Student: The target is the BON domain of Escherichia coli osmotically-inducible protein Y: GDTATTSEIKAKLLADDIVPSRHVKVETTDGVVQLSGTVDSQAQSDRAESIAKAVDGVKSVKNDLKTK

The starting antibody Fv is: VH: EVQLLESGGGLVQPGGSLRLSCAASGFTLSDYDMSWVRQAPGKGLEWVSSIMASDGDTYYADSVKGRFTISRDNSKNTLYLQMNSLRAEDTAVYYCAREINEDGLTDSGMDVWGQGTTVTVSS VL: QAVLTQPASLSASPGASASLTCTLRSGINVRYLSIYWYQQKPGSPPQYLLRYMSDSNKQQGSGVPSRFSGSKDASANAGILLISGLQSEDEADYYCMIEYRGADVFGGGTKLTVL

Predicted structure:
């Protein structure tokens, strides 16, 4: 379900070497993942989105992350 | 003026507990990600814990996981660190630090620090 | 292997420049991470100096003189703090930091002596 999907995305972000995962908020509704918060660069934003898209149960990702 | 003031340090025996407080003034504590950082005598800086403003999620250094709990009381504008099962290696000055937030753009940089409170764990 | 490695000490003359390195462990690419720098004088808490991601993505701490600047040496996998026009008050401990896997990780610190 959506809770398990959110938890898996958060765990994968936490294991990543470059995404500032504490600053990325993850919400999942009916398989649609919203990423919000702040990252340092577009590369980090793209990385976070890629991680989220790879998780089972994800239909789409709305990437609302802001860059500094 | 923006300030952080730590208190609650002292001498405690191994296995004991202490609760550190960090009183914030000049800003609303709940708008900022907040951290505890410690420094053992003659040693470098070691991050201990953070609490996130956005969702209240907490993060801990491996060395303190399961023993320390970060929390805040927004009505008192105060951050806390509950320290249980203390060990000699927890002896340090404990700093409270505010992470940067510029118009909702958060950052891991710690731009405001308190003066620290000293914890000594000794038998 | 430490996540961040800094030399224990560095000496430089007044008016000269000092280049303080912060080397990331093999497998962690400095290119993709912001490097944070702090100054700490004896008996005082650390003070935030700056963040450096790239020349177009950096931040100077409030009140920090422009003679403090950040850069990276990609071939050495290192962040660099450059202090130009060294003054006696620059004698201090300097720490680098990154956010890594949900933690803030500090280097071991460099004691800069101005003599």
């Amino acid at each position: 379900g959506d809770t398990a999907t959110t938890s898996e995305i958060k765990a994968k972000l936490l294991a990543d070497d470059i995404v500032p995962s504490r600053h990325v908020k993850v919400e999942t509704t009916d398989g649609v993942v919203q990423l919000s918060g702040t990252v340092d660069s577009q590369a980090q934003s793209d990385r976070a989105e890629s991680i989220a898209k790879a998780v089972d149960g994800v239909k789409s990702v709305k990437n609302d992350l802001k860059t500094k | 003026e923006v300030q952080l003031l730590e208190s609650g340090g002292g001498l405690v025996q191994p296995g004991g507990s202490l609760r550190l407080s960090c009183a914030a003034s000049g800003f609303t504590l709940s708008d900022y990600d907040m951290s505890w950082v410690r420094q053992a005598p003659g040693k470098g800086l070691e991050w201990v814990s953070s609490i996130m403003a956005s969702d209240g999620d907490t993060y801990y250094a491996d060395s303190v996981k399961g023993r320390f709990t970060i929390s805040r009381d927004n009505s008192k504008n105060t951050l806390y660190l509950q320290m249980n099962s203390l060990r000699a290696e927890d002896t340090a000055v404990y700093y409270c630090a505010r992470e940067i937030n510029e118009d909702g753009l958060t950052d891991s940089g710690m731009d405001v620090w308190g003066q620290g409170t000293t914890v000594t764990v000794s038998s | 292997q430490a996540v961040l490695t800094q030399p224990a000490s560095l000496s430089a003359s007044p008016g000269a420049s000092a280049s303080l390195t912060c080397t990331l462990r093999s497998g962690i690419n400095v290119r993709y991470l912001s490097i944070y720098w702090y100054q700490q004088k004896p008996g005082s808490p650390p003070q935030y100096l700056l963040r450096y991601m790239s020349d177009s993505n950096k931040q100077q701490g409030s009140g920090v003189p422009s003679r403090f600047s950040g850069s990276k040496d990609a071939s050495a996998n290192a962040g660099i703090l450059l202090i130009s026009g060294l003054q006696s008050e620059d004698e201090a401990d300097y720490y680098c930091m990154i956010e890594y896997r949900g933690a803030d990780v500090f280097g071991g610190g460099t004691k800069l002596t101005v003599l």

Where do they meet?

Tutor: Mostly along target loops: D17 through H23, T38 through S41, and K66 through K68. HC and LC mark the antibody's heavy and light chains, each numbered sequentially; unmarked residues are the target's. All structures and binding effects here are computed rather than measured. Each step starts from the template, the best design so far.

Student: What is your verdict on HC D33L + HC M52R + HC D107N?

Tutor: Slightly unfavourable; predicted binding dips. Leucine gives up the hydrogen bond to H23, and asparagine the salt bridge to K68. Arginine bonds to the backbone of S21, R22 and V24, but sits near the positive K10.

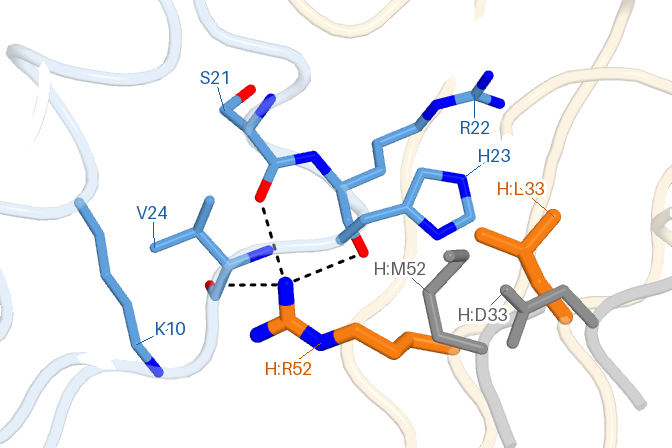
HC M52R and HC D33L near K10, R22 and H23, with old side chains gray, new ones orange and target residues blue. The close-ups each come from a single predicted structure, whose polar contacts are dashed; the discussion ignores those that don't recur across predictions.

Student: Is LC M53S + LC G102Y an improvement?

Tutor: No, a large predicted setback. Serine, like methionine, only grazes the target. Tyrosine keeps the backbone bond to R22 and meets L14, while HC Y59 loses L14, perhaps through crowding.

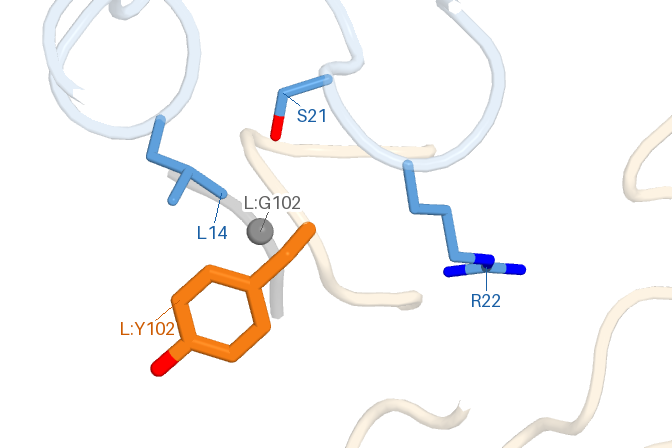
LC G102Y beside L14, S21 and R22.

Student: Suppose I claim HC L105D + HC D107P + LC Y100H binds better. Do you agree?

Tutor: I disagree; it is predicted to bind worse. Aspartate gains a salt bridge to K66 and histidine bonds to the D17 backbone. However, proline trades the K68 salt bridge for packing, and neighbouring HC T106 loses its backbone bond to T38.

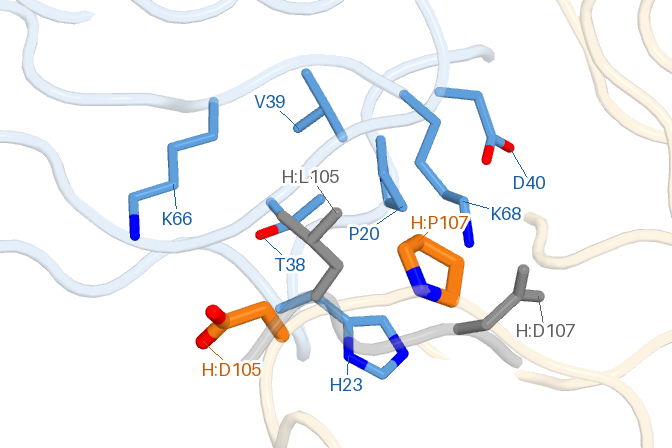
HC D107P and HC L105D among H23, T38, K66 and K68.

Student: Would HC E99N + LC Y36N + LC N57T improve, impair or maintain binding?

Tutor: The prediction is that it maintains it. Neither asparagine holds a contact, so a salt bridge to R22 goes. Threonine swaps a bond to the D40 backbone for contact with K68. A new bridge from LC R51 to D40 may compensate.

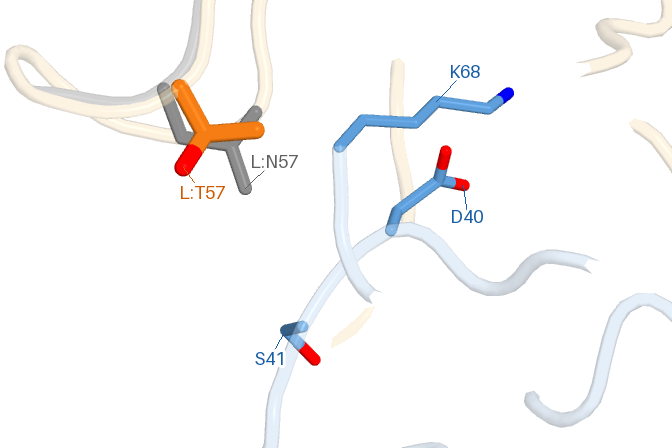
LC N57T near D40, S41 and K68.

Student: How do you judge HC T106Y alone?

Tutor: Unfavourable; modelled binding falls. Threonine hydrogen-bonds to H23 and, through its backbone, to T38 and K68. Tyrosine retains only the T38 bond, suggesting that its more distant hydroxyl cannot stand in for threonine's.

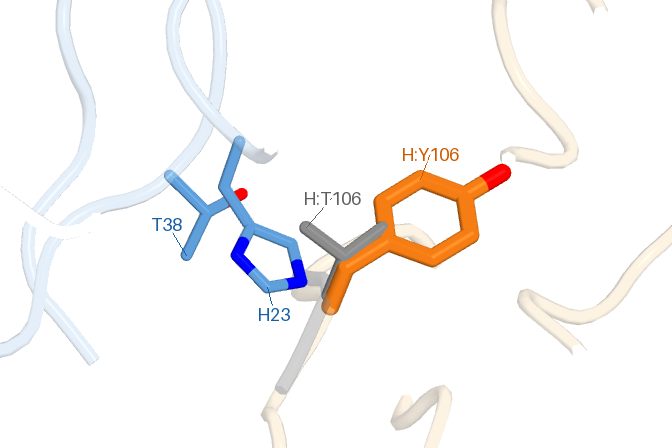
HC T106Y with H23 and T38.

Student: Does HC A53S + HC L105G + HC T106Y improve on the template?

Tutor: No, computed binding is weaker. Tyrosine rests against H23 without threonine's hydrogen bonds, and glycine removes leucine's packing against T38 and K66. Serine, like alanine, has no lasting contact.

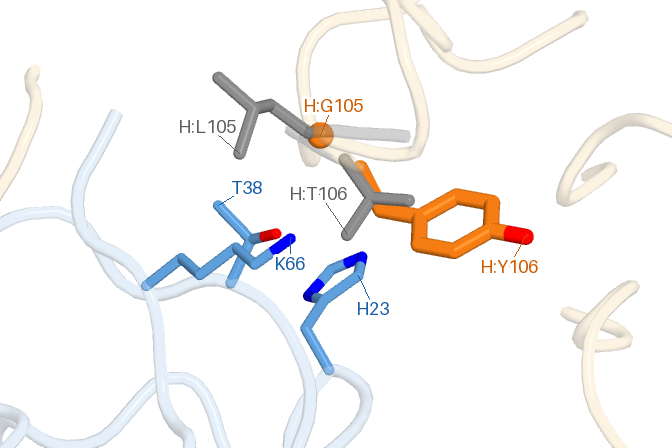
HC T106Y and HC L105G near H23, T38 and K66.

Student: Agree or disagree: HC T106E + HC D107P + LC Y100H makes a better binder.

Tutor: Disagree; it is predicted to be far worse. Glutamate loses threonine's bonds and hardly reaches K68, so an opposite charge nearby does not guarantee a salt bridge. Proline forfeits the existing K68 bridge, though histidine again bonds to the D17 backbone.

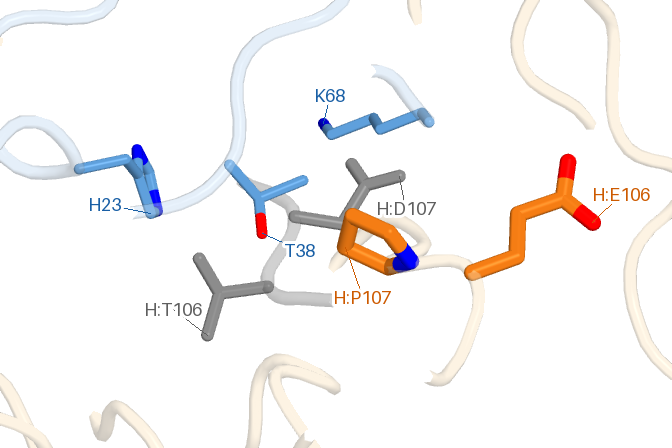
HC D107P and HC T106E beside H23, T38 and K68.

Student: What is your estimate for HC T106P + LC D104S?

Tutor: I expect impaired binding. Proline lies against H23 and T38 without hydrogen-bonding to them, and serine reduces a salt bridge with R22 to a hydrogen bond.

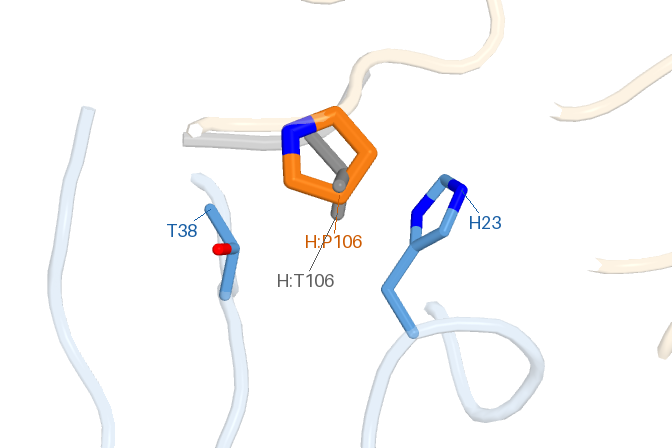
HC T106P with H23 and T38.

Student: And the verdict on HC T106P by itself?

Tutor: Unfavourable; predicted binding drops. Threonine's bonds give way to packing against H23, and HC L105 loses T38. On this template, proline is costly even with LC D104 intact.

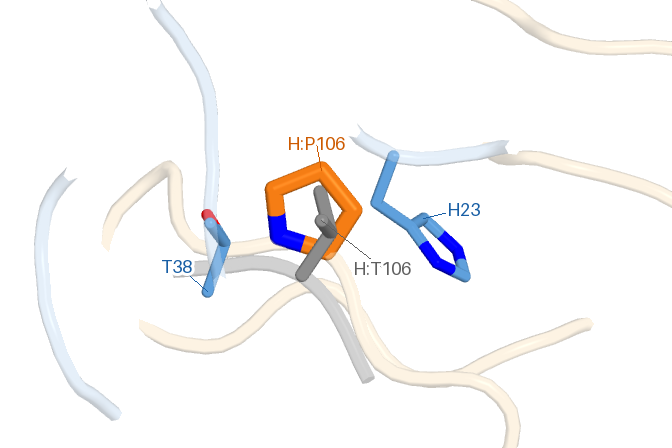
The single replacement HC T106P near H23 and T38.

Student: Is LC N57Q + LC E99W an advance?

Tutor: No, modelled binding is much worse. The glutamate bonds to H23 and the backbone of S21 and R22; tryptophan offers only packing, and the antibody shifts on the target. Glutamine bonds to the backbone of K68 instead of D40. Losing the glutamate's network plausibly matters, but this step does not isolate it.

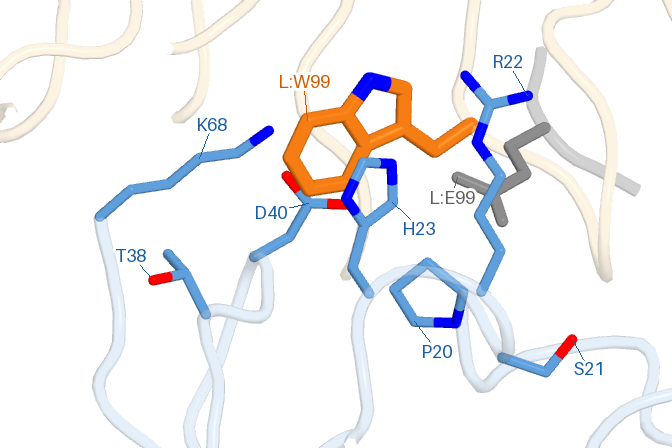
LC E99W among P20, S21, R22, H23 and K68.

Student: Would you agree that LC L33W binds better?

Tutor: No, the prediction is weaker binding. Leucine touches I18, while tryptophan spreads across D17 through P20. Elsewhere HC M52 loses H23 and HC L105 loses T38, so the bulk may disturb the wider fit.

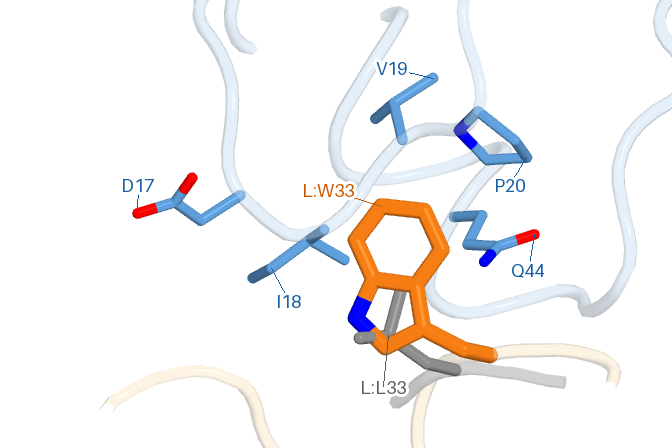
LC L33W beside D17, I18, V19 and P20.

Student: Does HC D33Y + LC Y100E help, hurt or change nothing?

Tutor: It is expected to hurt binding badly. The new tyrosine replaces a hydrogen bond to H23 with packing. Glutamate puts negative charge beside D17, where the template has an aromatic ring, and probably repels it.

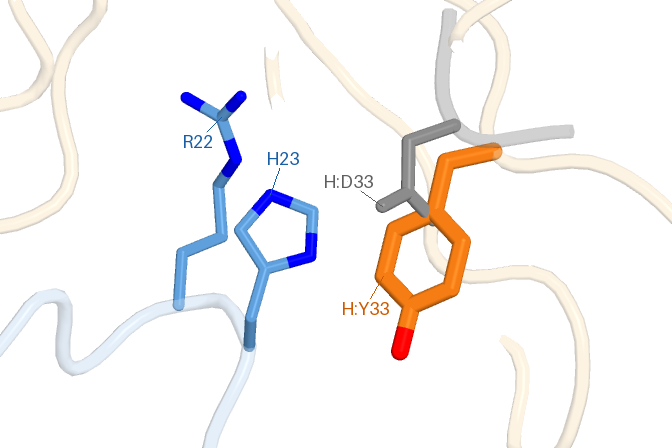
HC D33Y next to R22 and H23.

Student: How would you rate HC G104S + HC L105G + HC T106Y?

Tutor: Unfavourable; computed binding declines. Serine gains a backbone bond to T38 and tyrosine packs broadly, including against P20, H23 and D40. That apparently cannot offset losses that include leucine's packing and threonine's bond to H23.

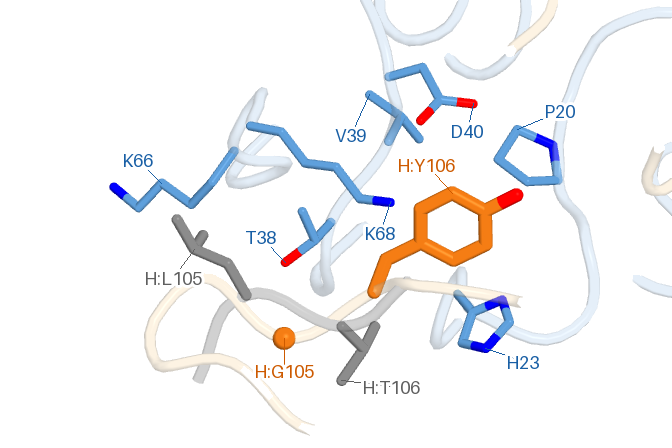
HC T106Y and HC L105G among P20, H23, T38, K66 and K68.

Student: Is HC D107S + LC M53Y better than the template?

Tutor: Yes, a predicted improvement, and it becomes the template. Where methionine only brushes S41, tyrosine lies against D40 and S41 and hydrogen-bonds to S41. Serine surrenders the K68 salt bridge. A ring with a hydroxyl seems suited to this polar loop, though neither replacement is tested alone.

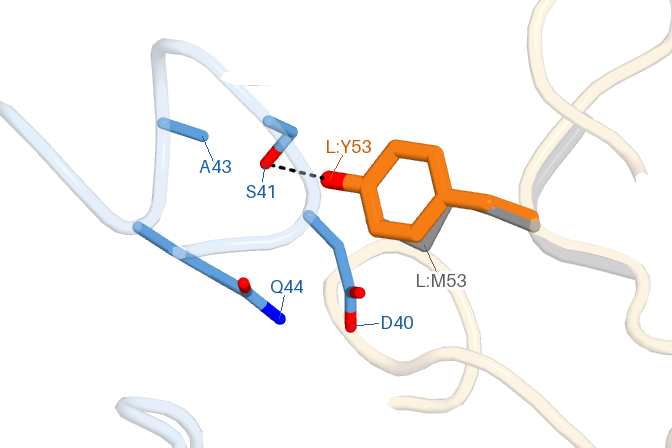
LC M53Y near D40, S41, A43 and Q44.

Student: Take the claim that LC S34Y + LC Y53E + LC G102E binds better. Does it hold?

Tutor: No, predicted binding is far worse. LC E53 loses the S41 hydrogen bond and the packing against D40, an unpromising partner for another acid. LC Y34 trades serine's side-chain bond to D40 for packing and bonds involving backbone. LC E102 meets L14 while HC Y59 loses it, as with tyrosine there.

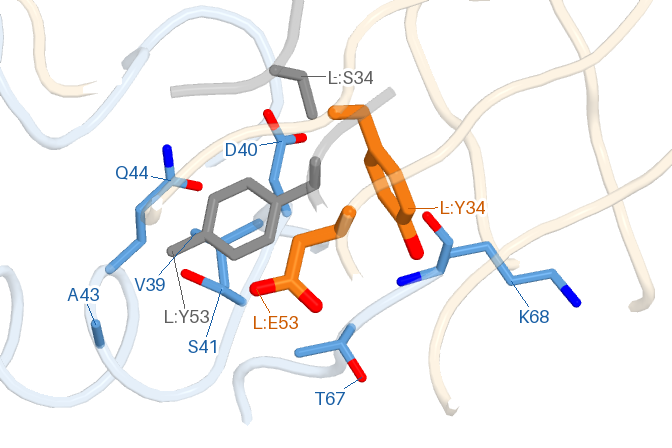
LC S34Y and LC Y53E around D40, S41 and K68.

Student: What effect do you expect from HC N101L + HC T106P + LC Y32G?

Tutor: A slight predicted gain, so all three enter the template. Leucine, like asparagine, makes no stable contact. Glycine sheds packing against I18 and A43 but keeps the backbone bond to Q44. Proline rests against T38, replacing a threonine that already lacks its H23 bond in this background. That may make proline cheaper, but the contacts do not clearly explain the gain.

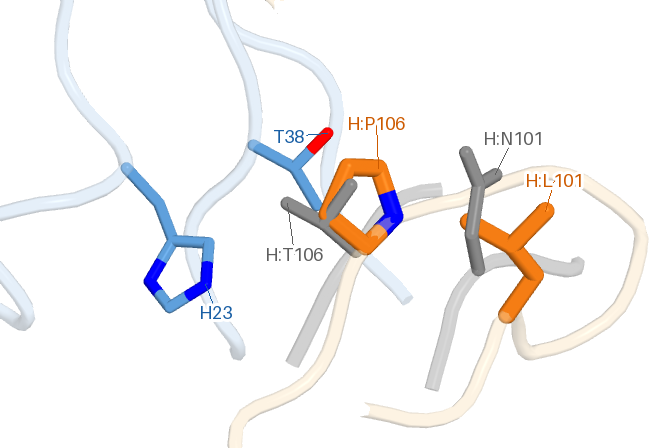
HC T106P and HC N101L, shown with H23 and T38.

Student: Your verdict on HC E99G?

Tutor: Slightly favourable; modelled binding rises, and the template takes it. Glycine abandons a salt bridge to R22, but LC E99 forms one, while HC P106 gains H23 and HC E102 meets K68. Removing the side chain may let its neighbours settle.

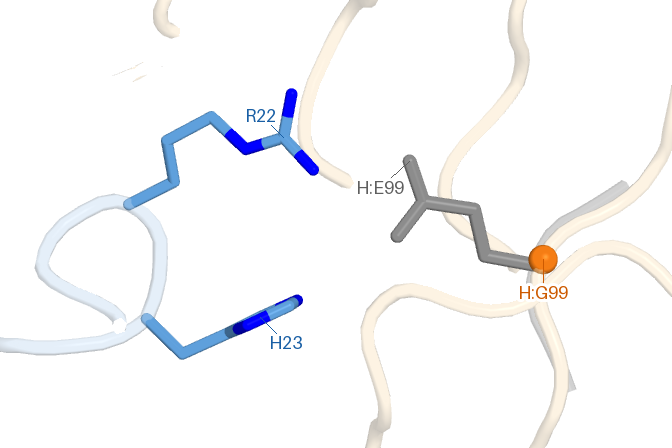
HC E99G near R22 and H23.

Student: Does LC D104K improve matters?

Tutor: No, it is on par in the prediction, so the template stays. Lysine makes no lasting contact, and both LC D104's and LC E99's salt bridges to R22 disappear. The contacts do not explain why this costs so little.

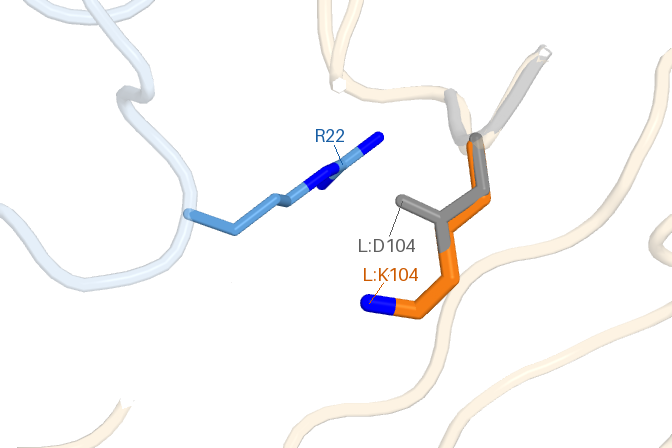
LC D104K with R22.

Student: Agree or disagree: LC N57W + LC R101Y is a better binder.

Tutor: Disagree; computed binding is far worse. Tyrosine still touches A15 and D17 but lacks arginine's bond to the A15 backbone and salt bridge to D17. Tryptophan likewise exchanges a bond to the D40 backbone for packing. Either loss could matter.

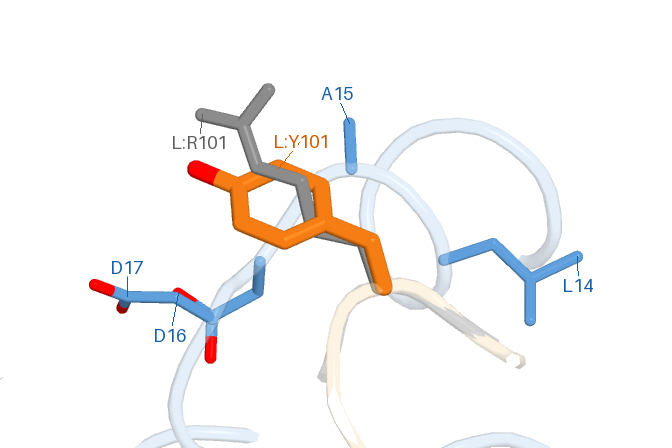
LC R101Y beside L14, A15, D16 and D17.

Student: Which design is best overall?

Tutor: The one carrying HC E99G + HC N101L + HC T106P + HC D107S + LC Y32G + LC M53Y. It has a confidently modelled interface and is predicted to bind far better than the start: VH: EVQLLESGGGLVQPGGSLRLSCAASGFTLSDYDMSWVRQAPGKGLEWVSSIMASDGDTYYADSVKGRFTISRDNSKNTLYLQMNSLRAEDTAVYYCARGILEDGLPSSGMDVWGQGTTVTVSS VL: QAVLTQPASLSASPGASASLTCTLRSGINVRGLSIYWYQQKPGSPPQYLLRYYSDSNKQQGSGVPSRFSGSKDASANAGILLISGLQSEDEADYYCMIEYRGADVFGGGTKLTVL

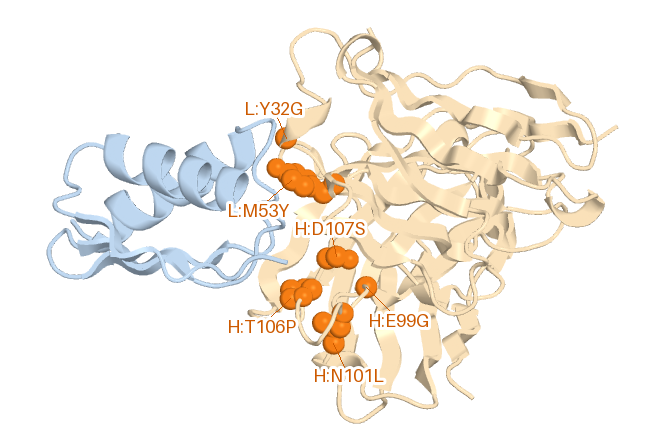
The final complex, with the target pale blue, the antibody pale orange and side chains that differ from the start as orange spheres.

Student: So what does this target want from a binder?

Tutor: The predictions favour well-placed polar partners: LC R101 for A15 and D17, LC E99 for S21 and R22, HC D33 for H23, LC S34 and LC N57 for D40, and LC Y53 for S41. Most of that evidence comes from combined replacements, so individual roles are inferred.

Around them, they favour modest packing: leucine over tryptophan at LC 33 against I18, and a compact residue at HC 106 by H23 and T38, threonine or proline depending on the background. HC M52 and HC Y59 cover R22, and HC L105 meets K66. The salt bridges from HC E99, HC D107 and LC D104 appear dispensable in some backgrounds.

They generally disfavour trading hydrogen bonds for aromatic bulk, placing acids beside D17 or D40, and enlarging LC G102.